The target is a bacterial MaoC-like domain-containing protein.

Target sequence: MKLKVGDFYKEEFIITQEMVNQFAKLSGDKNPLHINKDFASKTKFKKPIVHGLFSVTSFGKIMGTKFPGSGSIHVNQNLSFKSPLYPDQKYYVYVELIRIIKDKHFGIFKTQIFDMKNKIIVDGTGIVRHETKL

Starting minibinder sequence: KTATEMLEEWLEDWLAQVEQMYATRDRRKAYSEEFLVMMAPGEAKEEAARKANEVMMEEEQEQLKEFIALVRSMLEKLRS

Here is the predicted structure of the unmutated complex.
């Protein structure tokens, strides 16, 4: 079934501090901003924040497995981090098809993360090619 | 689900994505070039877009290789 401009996918998620601590240990990115409460309390963030890269991988998962789903080729992605993402708080990822270039099978997608009060956390645009759905 | 289980699923999904990106390099390079050229009409601008795309895709391919190795290492450690 072909997608239409305005079609969207939305999913709630939580990243726990335990997940962040394990990610830091496994990846080697042990910047105290993510894992040390005392250090983070002295910054403008006041408590540990999730690694930026960790928080945005959901866009690729969604586009590759859900919307458009299997057969998607991720061509380009830009991102802007507007606010920190905190562990143990609920957020939602939002992906909306905003433009189709049908003769080329490209879709331009708005890719965003919001908190539950609809404050923007991550903004961005993804370009995906899909032979049959776009 | 535990935090460890959630992280494992997350890393597995991530690995699958980056492995697919690595394996589809030639198609992604062609599609990326086609898109960038379409957005930059004019012979001189098209040439610049093709050259920039080639550099970006080669850099991306090296980064994907390193990243795949990293995620595989993290999964191995998590499962040990």
């Amino acid at each position: 079934m072909k997608l239409k401009v305005g079609d969207f996918y939305k999913e709630e998620f939580i990243i726990t501090q335990e997940m962040v601590n394990q990610f830091a240990k496994l990846s080697g990115d042990k910047n105290p901003l993510h894992i040390n409460k005392d250090f983070a309390s002295k910054t403008k963030f006041k408590k540990p924040i999730v690694h930026g890269l960790f928080s945005v991988t959901s866009f690729g998962k969604i586009m590759g497995t859900k919307f458009p789903g299997s057969g998607s080729i991720h061509v380009n992605q830009n991102l802007s981090f507007k606010s920190p993402l905190y562990p143990d708080q609920k957020y939602y990822v939002y992906v909306e098809l905003i433009r189709i270039i049908k003769d080329k099978h490209f879709g331009i997608f708005k890719t965003q993360i919001f908190d539950m009060k609809n404050k923007i956390i991550v903004d961005g645009t993804g370009i995906v090619r899909h032979e049959t759905k776009l | 689900k535990t935090a460890t289980e959630m992280l494992e699923e997350w890393l597995e999904d991530w690995l699958a994505q980056v492995e697919q990106m690595y394996a589809t390099r030639d198609r992604r390079k062609a599609y990326s070039e086609e898109f960038l050229v379409m957005m930059a009409p004019g012979e001189a601008k098209e040439e610049a877009a093709r050259k920039a795309n080639e550099v970006m895709m080669e850099e991306e391919q090296e980064q994907l290789k390193e990243f795949i190795a990293l995620v595989r290492s993290m999964l191995e450690k998590l499962r040990s």

All structures and binding outcomes here are computed predictions, not lab measurements.

The first step, Y31R/S32T, is predicted to diminish binding greatly. In the parent sequence, Y31 on the binder's first helix lies against target I73, F106 and R129 and hydrogen-bonds to R129, while binder S32 only grazes target V75. The variant cannot be placed reliably. Trading an aromatic ring for a positive charge beside a target arginine is a plausible cause, though the two changes are not separated.

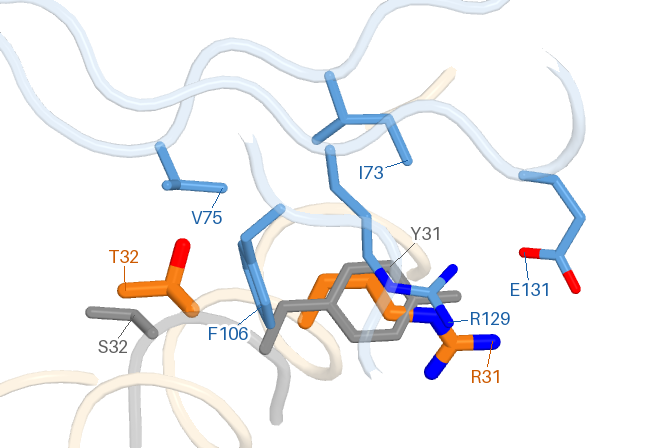
Y31R/S32T near target I73, V75, F106 and R129, with old side chains in gray, new ones in orange and target residues in blue. In every panel, a dashed line is a polar contact in that particular model; only those that persist from model to model count as bonds in the text.

With A3W/R28L, the binder is predicted to bind far more weakly. Binder A3, near the start of the first helix, rests against target E18, and binder R28, much farther along, against target I73. No dependable complex emerges for the variant. Tryptophan may be too bulky for the first site, or leucine may lack the reach and polar tip useful at the second.

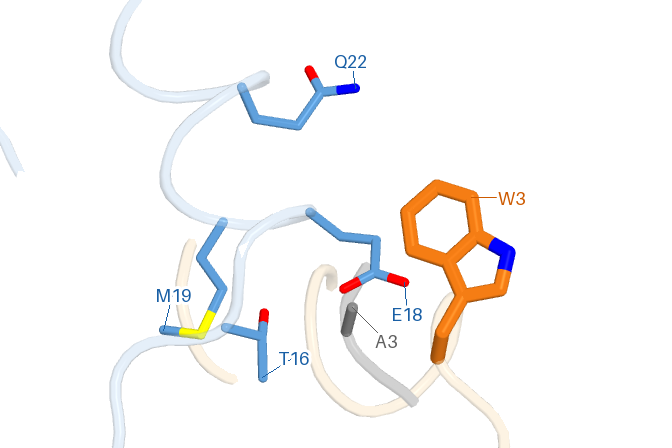
A3W beside target T16, E18, M19 and Q22.

L7Y/W14F is inferior by the score. Binder L7 sits among target Q22, F23 and F54, and two turns later binder W14 covers target F23, L53 and T57. Enlarging one side chain while shrinking the other could spoil their shared fit around F23, but the variant's position is too uncertain to confirm that.

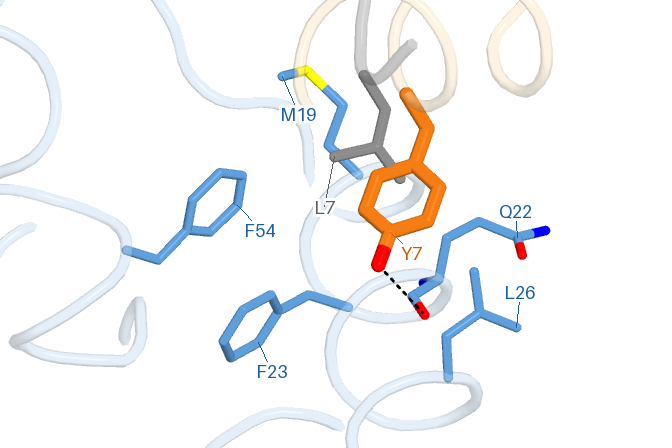
L7Y among target M19, Q22, F23, L26 and F54.

The next step, A3T/E34L, is computed to be strongly unfavorable. In the parent sequence, A3 touches target E18, while E34 forms a salt bridge with target K104 and leans on target F106. The new contacts cannot be read with confidence. Leucine cannot keep the charge pair, and beta-branched threonine suits a helix less well than alanine, so either change could contribute.

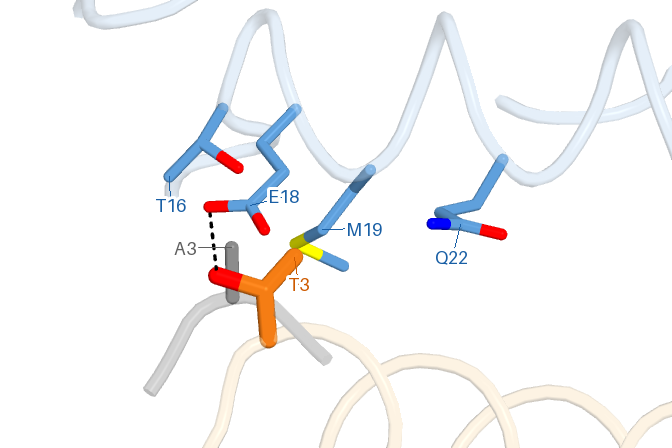
A3T with target T16, E18, M19 and Q22 nearby.

D13Q leaves predicted binding about the same. On the binder's first helix, D13 both touches target K61 and forms a salt bridge with it. Glutamine stays in contact but gives up the charge, which suggests that this salt bridge adds little, as is common for ion pairs on a protein surface. The change is not kept.

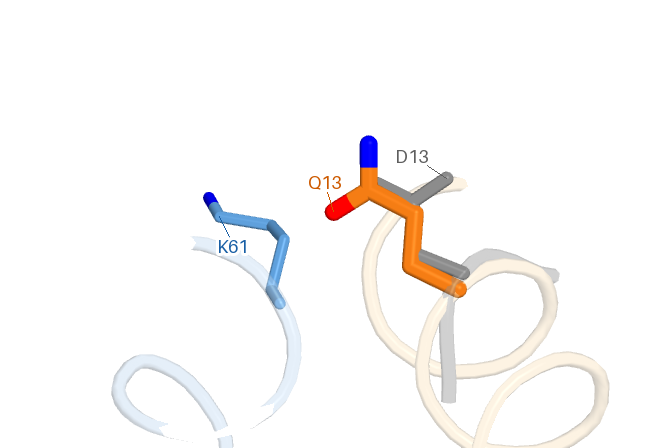
D13Q next to target K61.

L7Y/L78P is far inferior by the score. Binder L7 normally fits against target Q22, F23 and F54, and binder L78, near the end of the second helix, against target L26. The variant has no trustworthy placement. Tyrosine may crowd the first site, while proline removes a backbone hydrogen-bond donor and may fray the helix at the second.

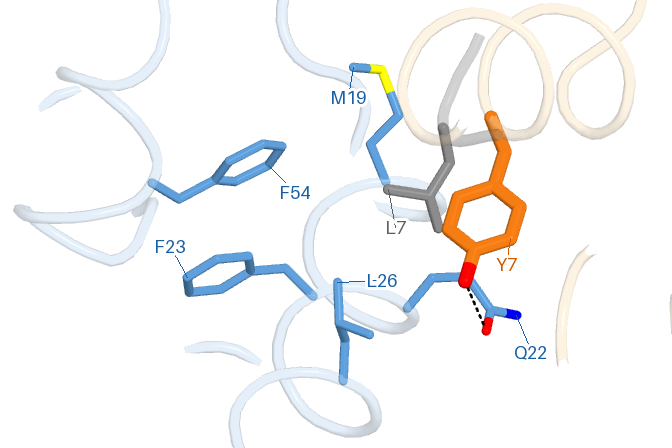
L7Y surrounded by target M19, Q22, F23, L26 and F54.

R28E alone is predicted to diminish binding sharply. Binder R28 lies along target I73, and with glutamate there the complex is no longer modelled convincingly. This single change shows that the position matters to the prediction. Glutamate is both shorter and opposite in charge, so lost reach and altered electrostatics are both possible reasons.

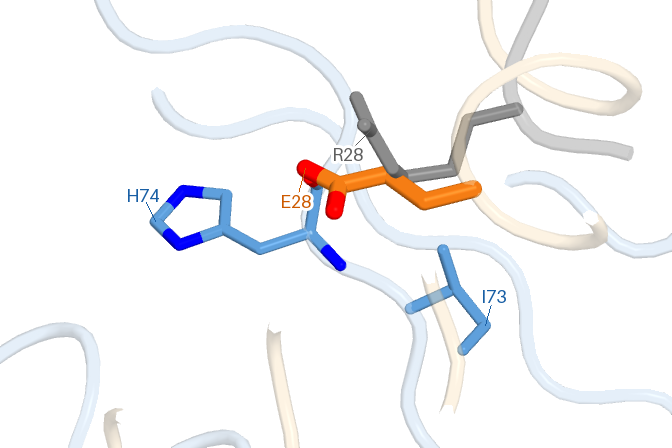
R28E beside target I73 and H74.

The L7I/F35D variant is predicted to bind much more weakly. Binder L7 contacts target Q22, F23 and F54, while binder F35, toward the other end of the same helix, meets target F106 and I127. No clear binding arrangement remains. Putting a carboxylate against those nonpolar residues looks costlier than exchanging leucine for its isomer, but this step alone cannot divide the blame.

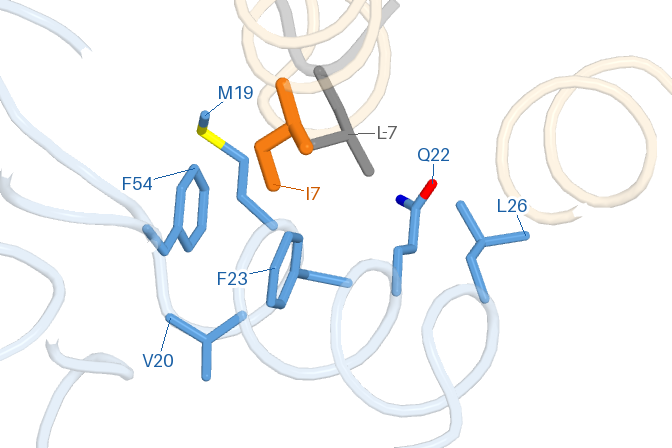
L7I laid onto the parent sequence's pose, near target M19, Q22, F23, L26 and F54.

L7I by itself is about level with the parent sequence by the score. Isoleucine keeps the contact with target F54 and exchanges target Q22 and F23 for M19, and binder K77 gains a hydrogen bond to the backbone of target L26. Position 7 thus seems to accept another aliphatic shape, which points to F35D as the main problem in the previous step. The starting design remains the parent sequence.

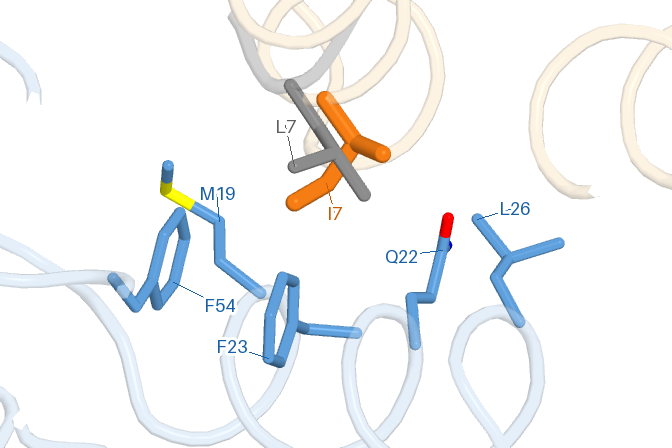
L7I among target M19, Q22, F23, L26 and F54.

R27T/L70N is computed to be highly unfavorable. Binder R27 only brushes target I73, and binder L70, on the second helix, only brushes target S27. These marginal contacts do not explain the result, and the variant gives no reliable new ones. Both replacements are poorer helix formers, so the binder's own fold may suffer.

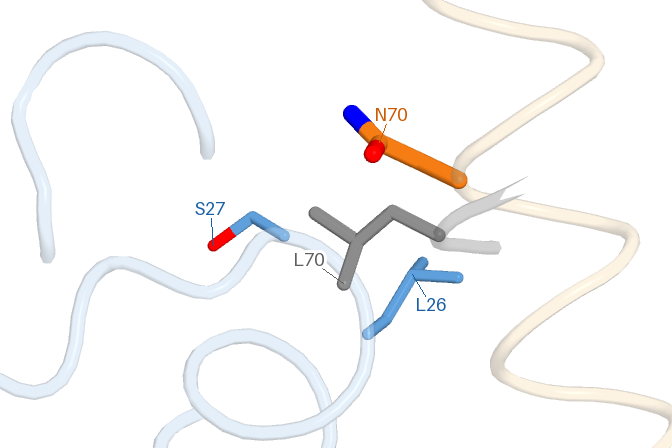
L70N near target L26 and S27.

W10R is predicted to boost binding greatly. Binder W10, on the first helix, touches target F54 and hydrogen-bonds to target T57. Arginine keeps both interactions and also reaches target I15. Elsewhere, binder L11 now meets target F23, binder T24 meets target I73, and binder R28 hydrogen-bonds to the backbone of target H74, although binder Q17 loses its bond to the backbone of target K61. A flexible chain with a hydrogen-bonding tip may let the whole helix settle better than the rigid indole does. This variant becomes the parent sequence.

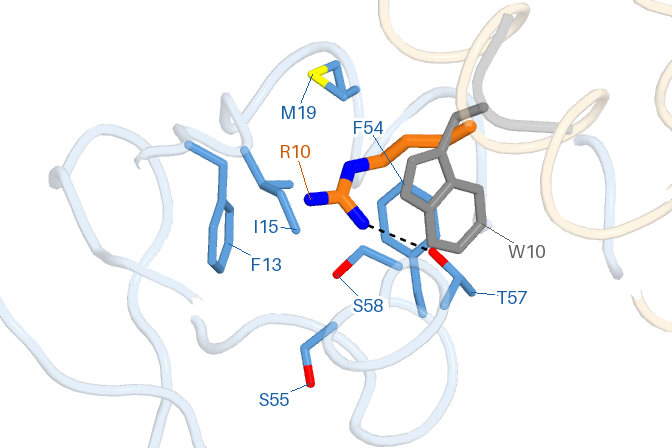
W10R with target I15, M19, F54 and T57 around it.

Against that new parent sequence, R10M/L11K is far inferior by the score. Binder R10 contacts target I15, F54 and T57, and binder L11 contacts target F23. The variant cannot be positioned with any certainty. Methionine cannot donate the hydrogen bond to T57, and lysine brings a charge to a nonpolar contact, so both changes are suspects.

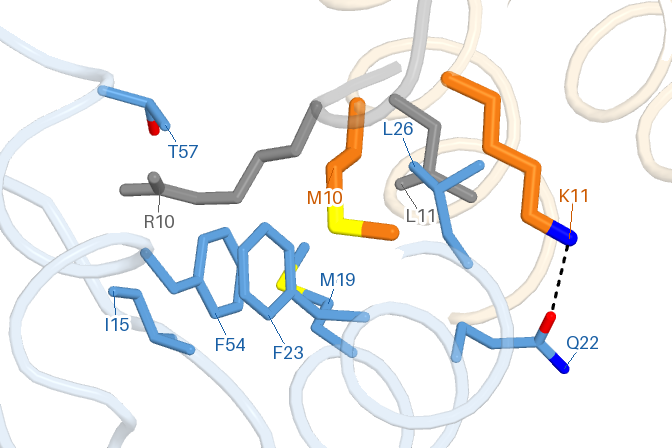
R10M/L11K near target I15, F23, F54 and T57.

With Q17H/T24Q, the binder is predicted to bind more tightly. Midway along the first helix, binder Q17 touches target G60. Histidine keeps that contact and adds both packing and a hydrogen bond with target H74. Binder T24 rests on target I73, whereas Q24 only skims target S72 and I73. The contacts make the histidine ring the likelier contributor, but no variant isolates it. Both changes are carried forward.

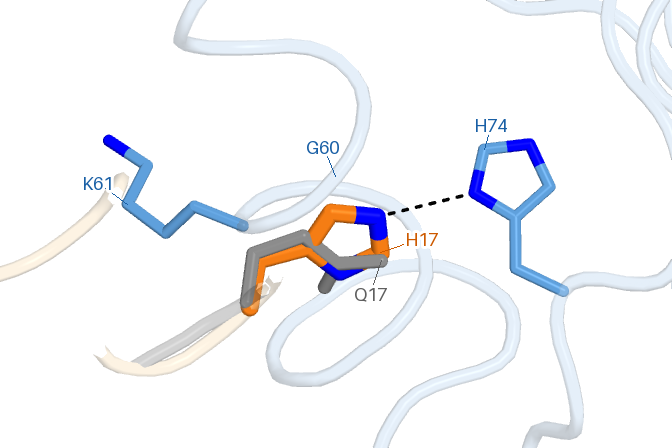
Q17H beside target G60, K61 and H74.

R27E/Y31A makes little difference to predicted binding and is not kept. Binder position 27 hardly reaches target I73 with either side chain. Binder Y31 contacts target I73, V75, F106 and R129, with a hydrogen bond to R129, and alanine retains only F106. Binder F35 also loses target I101 and I108, and binder M38 loses target F106. A new salt bridge from binder E34 to target R129 may compensate. The tyrosine is evidently dispensable in this setting, despite its broad footprint.

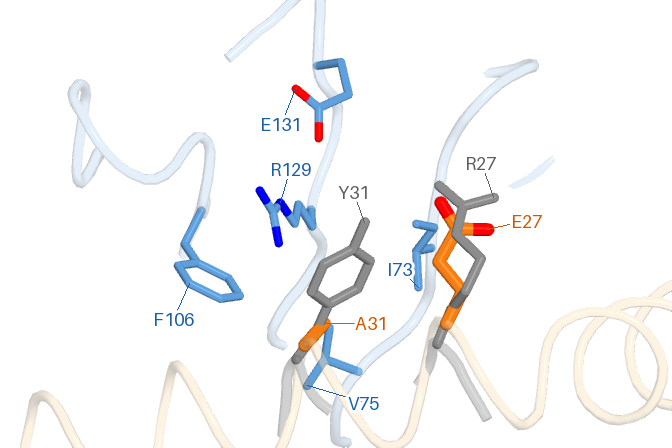
R27E/Y31A with target I73, V75, F106 and R129.

L11V is computed to be unfavorable. Binder L11 reaches target F23, but valine makes no consistent contact with the target, and the distant contact between binder M38 and target F106 also disappears. Valine is one carbon smaller and branches closer to the backbone, so this position probably needs length as well as hydrophobicity. L11 stays.

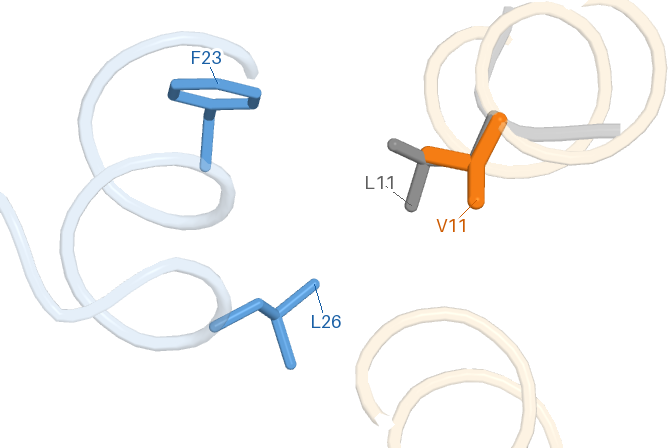
L11V near target F23 and L26.

The R10K/Y31D variant is predicted to bind more weakly. Binder K10 touches target M19 and F54 but lacks arginine's contact with target I15 and its hydrogen bond to target T57. Binder D31 keeps target V75 and F106, loses target I73, and forms a salt bridge with target R129. Binder E34 also pairs with R129, and binder R27 settles against I73. The new charge pairs apparently do not make up for the losses, though the cost cannot be assigned to either change alone.

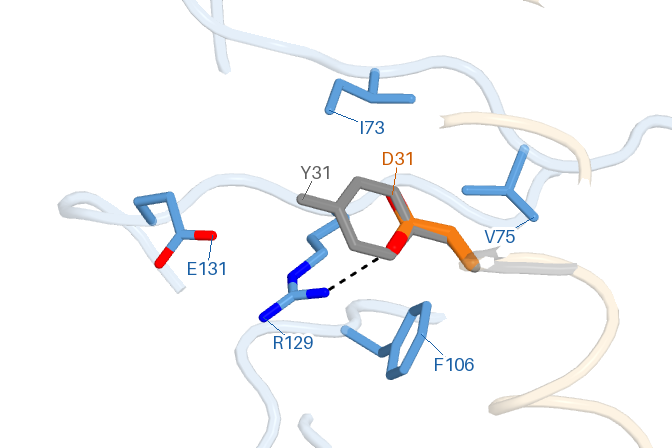
Y31D among target I73, V75, F106, R129 and E131.

M38L/F67E is superior by the score. Late in the first helix, binder M38 lies against target I101 and F106, and leucine shifts to target K104 and F106. On the second helix, binder F67, which touches target L53 in the starting design, has no stable target contact in the parent sequence, and neither does E67. Binder L70 gains contact with target S27, and binder K77 a hydrogen bond to the backbone of target L26. Meanwhile, binder E34 loses its salt bridge to target K104, and binder F35 loses target I101. A small repositioning of the second helix may explain the benefit, but either change could drive it. Both are kept.

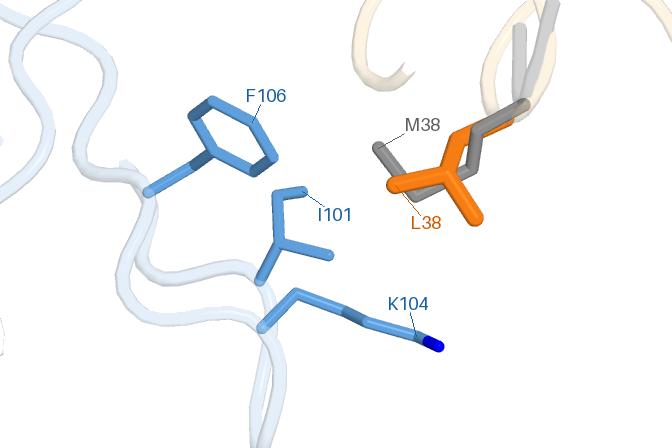
M38L beside target I101, K104 and F106.

R10A/F35W is predicted to diminish binding severely. Binder R10 spans target I15, F54 and T57, and binder F35 nestles against target F106, I108 and I127. The variant yields no credible complex. Alanine has neither arginine's reach nor its hydrogen-bonding tip, and tryptophan may overfill the nonpolar site, so either could be responsible.

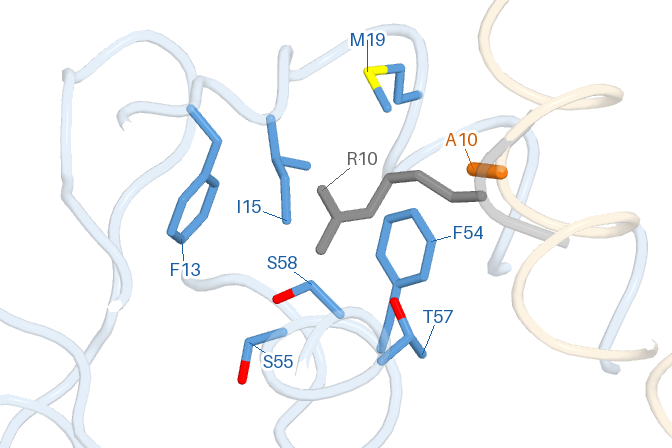
R10A laid onto the parent sequence's pose, near target I15, M19, F54 and T57.

The best design in the series is W10R/Q17H/T24Q/M38L/F67E. It is predicted to bind far more tightly than the starting design, and its interface is modelled with confidence.

Final sequence: KTATEMLEERLEDWLAHVEQMYAQRDRRKAYSEEFLVLMAPGEAKEEAARKANEVMMEEEQEQLKEEIALVRSMLEKLRS

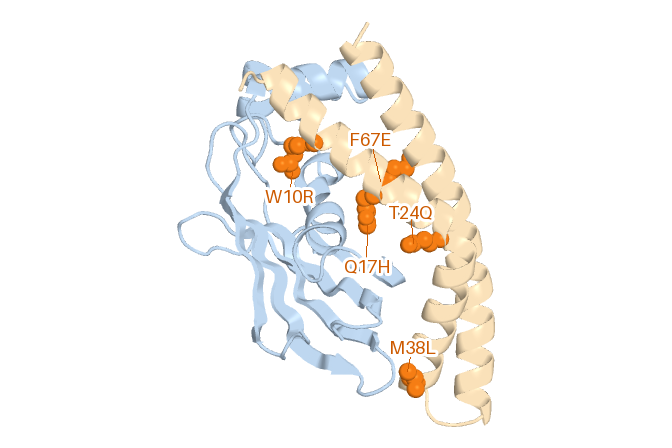
The whole final complex, with the target in pale blue, the binder in pale orange and the side chains that differ from the start as orange spheres.

For this target, the predictions favor a long helix that links two largely nonpolar patches. At the patch around target F23 and F54, they favor an aliphatic residue at binder position 7 (leucine or isoleucine), leucine over valine at 11, and above all arginine at 10, which combines packing on target I15 and F54 with a hydrogen bond to target T57. Binder W14 completes this patch, while L70, M74, K77 and L78 on the binder's second helix cover target L26 and S27.

Between the patches, the favored side chains make hydrogen bonds: binder H17, introduced together with Q24, bonds to target H74, binder R28 to the backbone of target H74 and V75, and binder S32 to target N76. At the patch around target F106, the best design uses the nonpolar binder residues F35 and L38. Binder position 31 can tolerate alanine, at least alongside R27E, and the salt bridges to target K61 and K104 appear optional, since the best design has neither.

The predictions argue against glutamate at binder position 28, valine at 11 and, very likely, aspartate at 35. Replacing R10, placing tyrosine at 7 or tryptophan at 35, enlarging A3, and putting poor helix formers in the second helix also look risky, although each of those is seen only together with another change.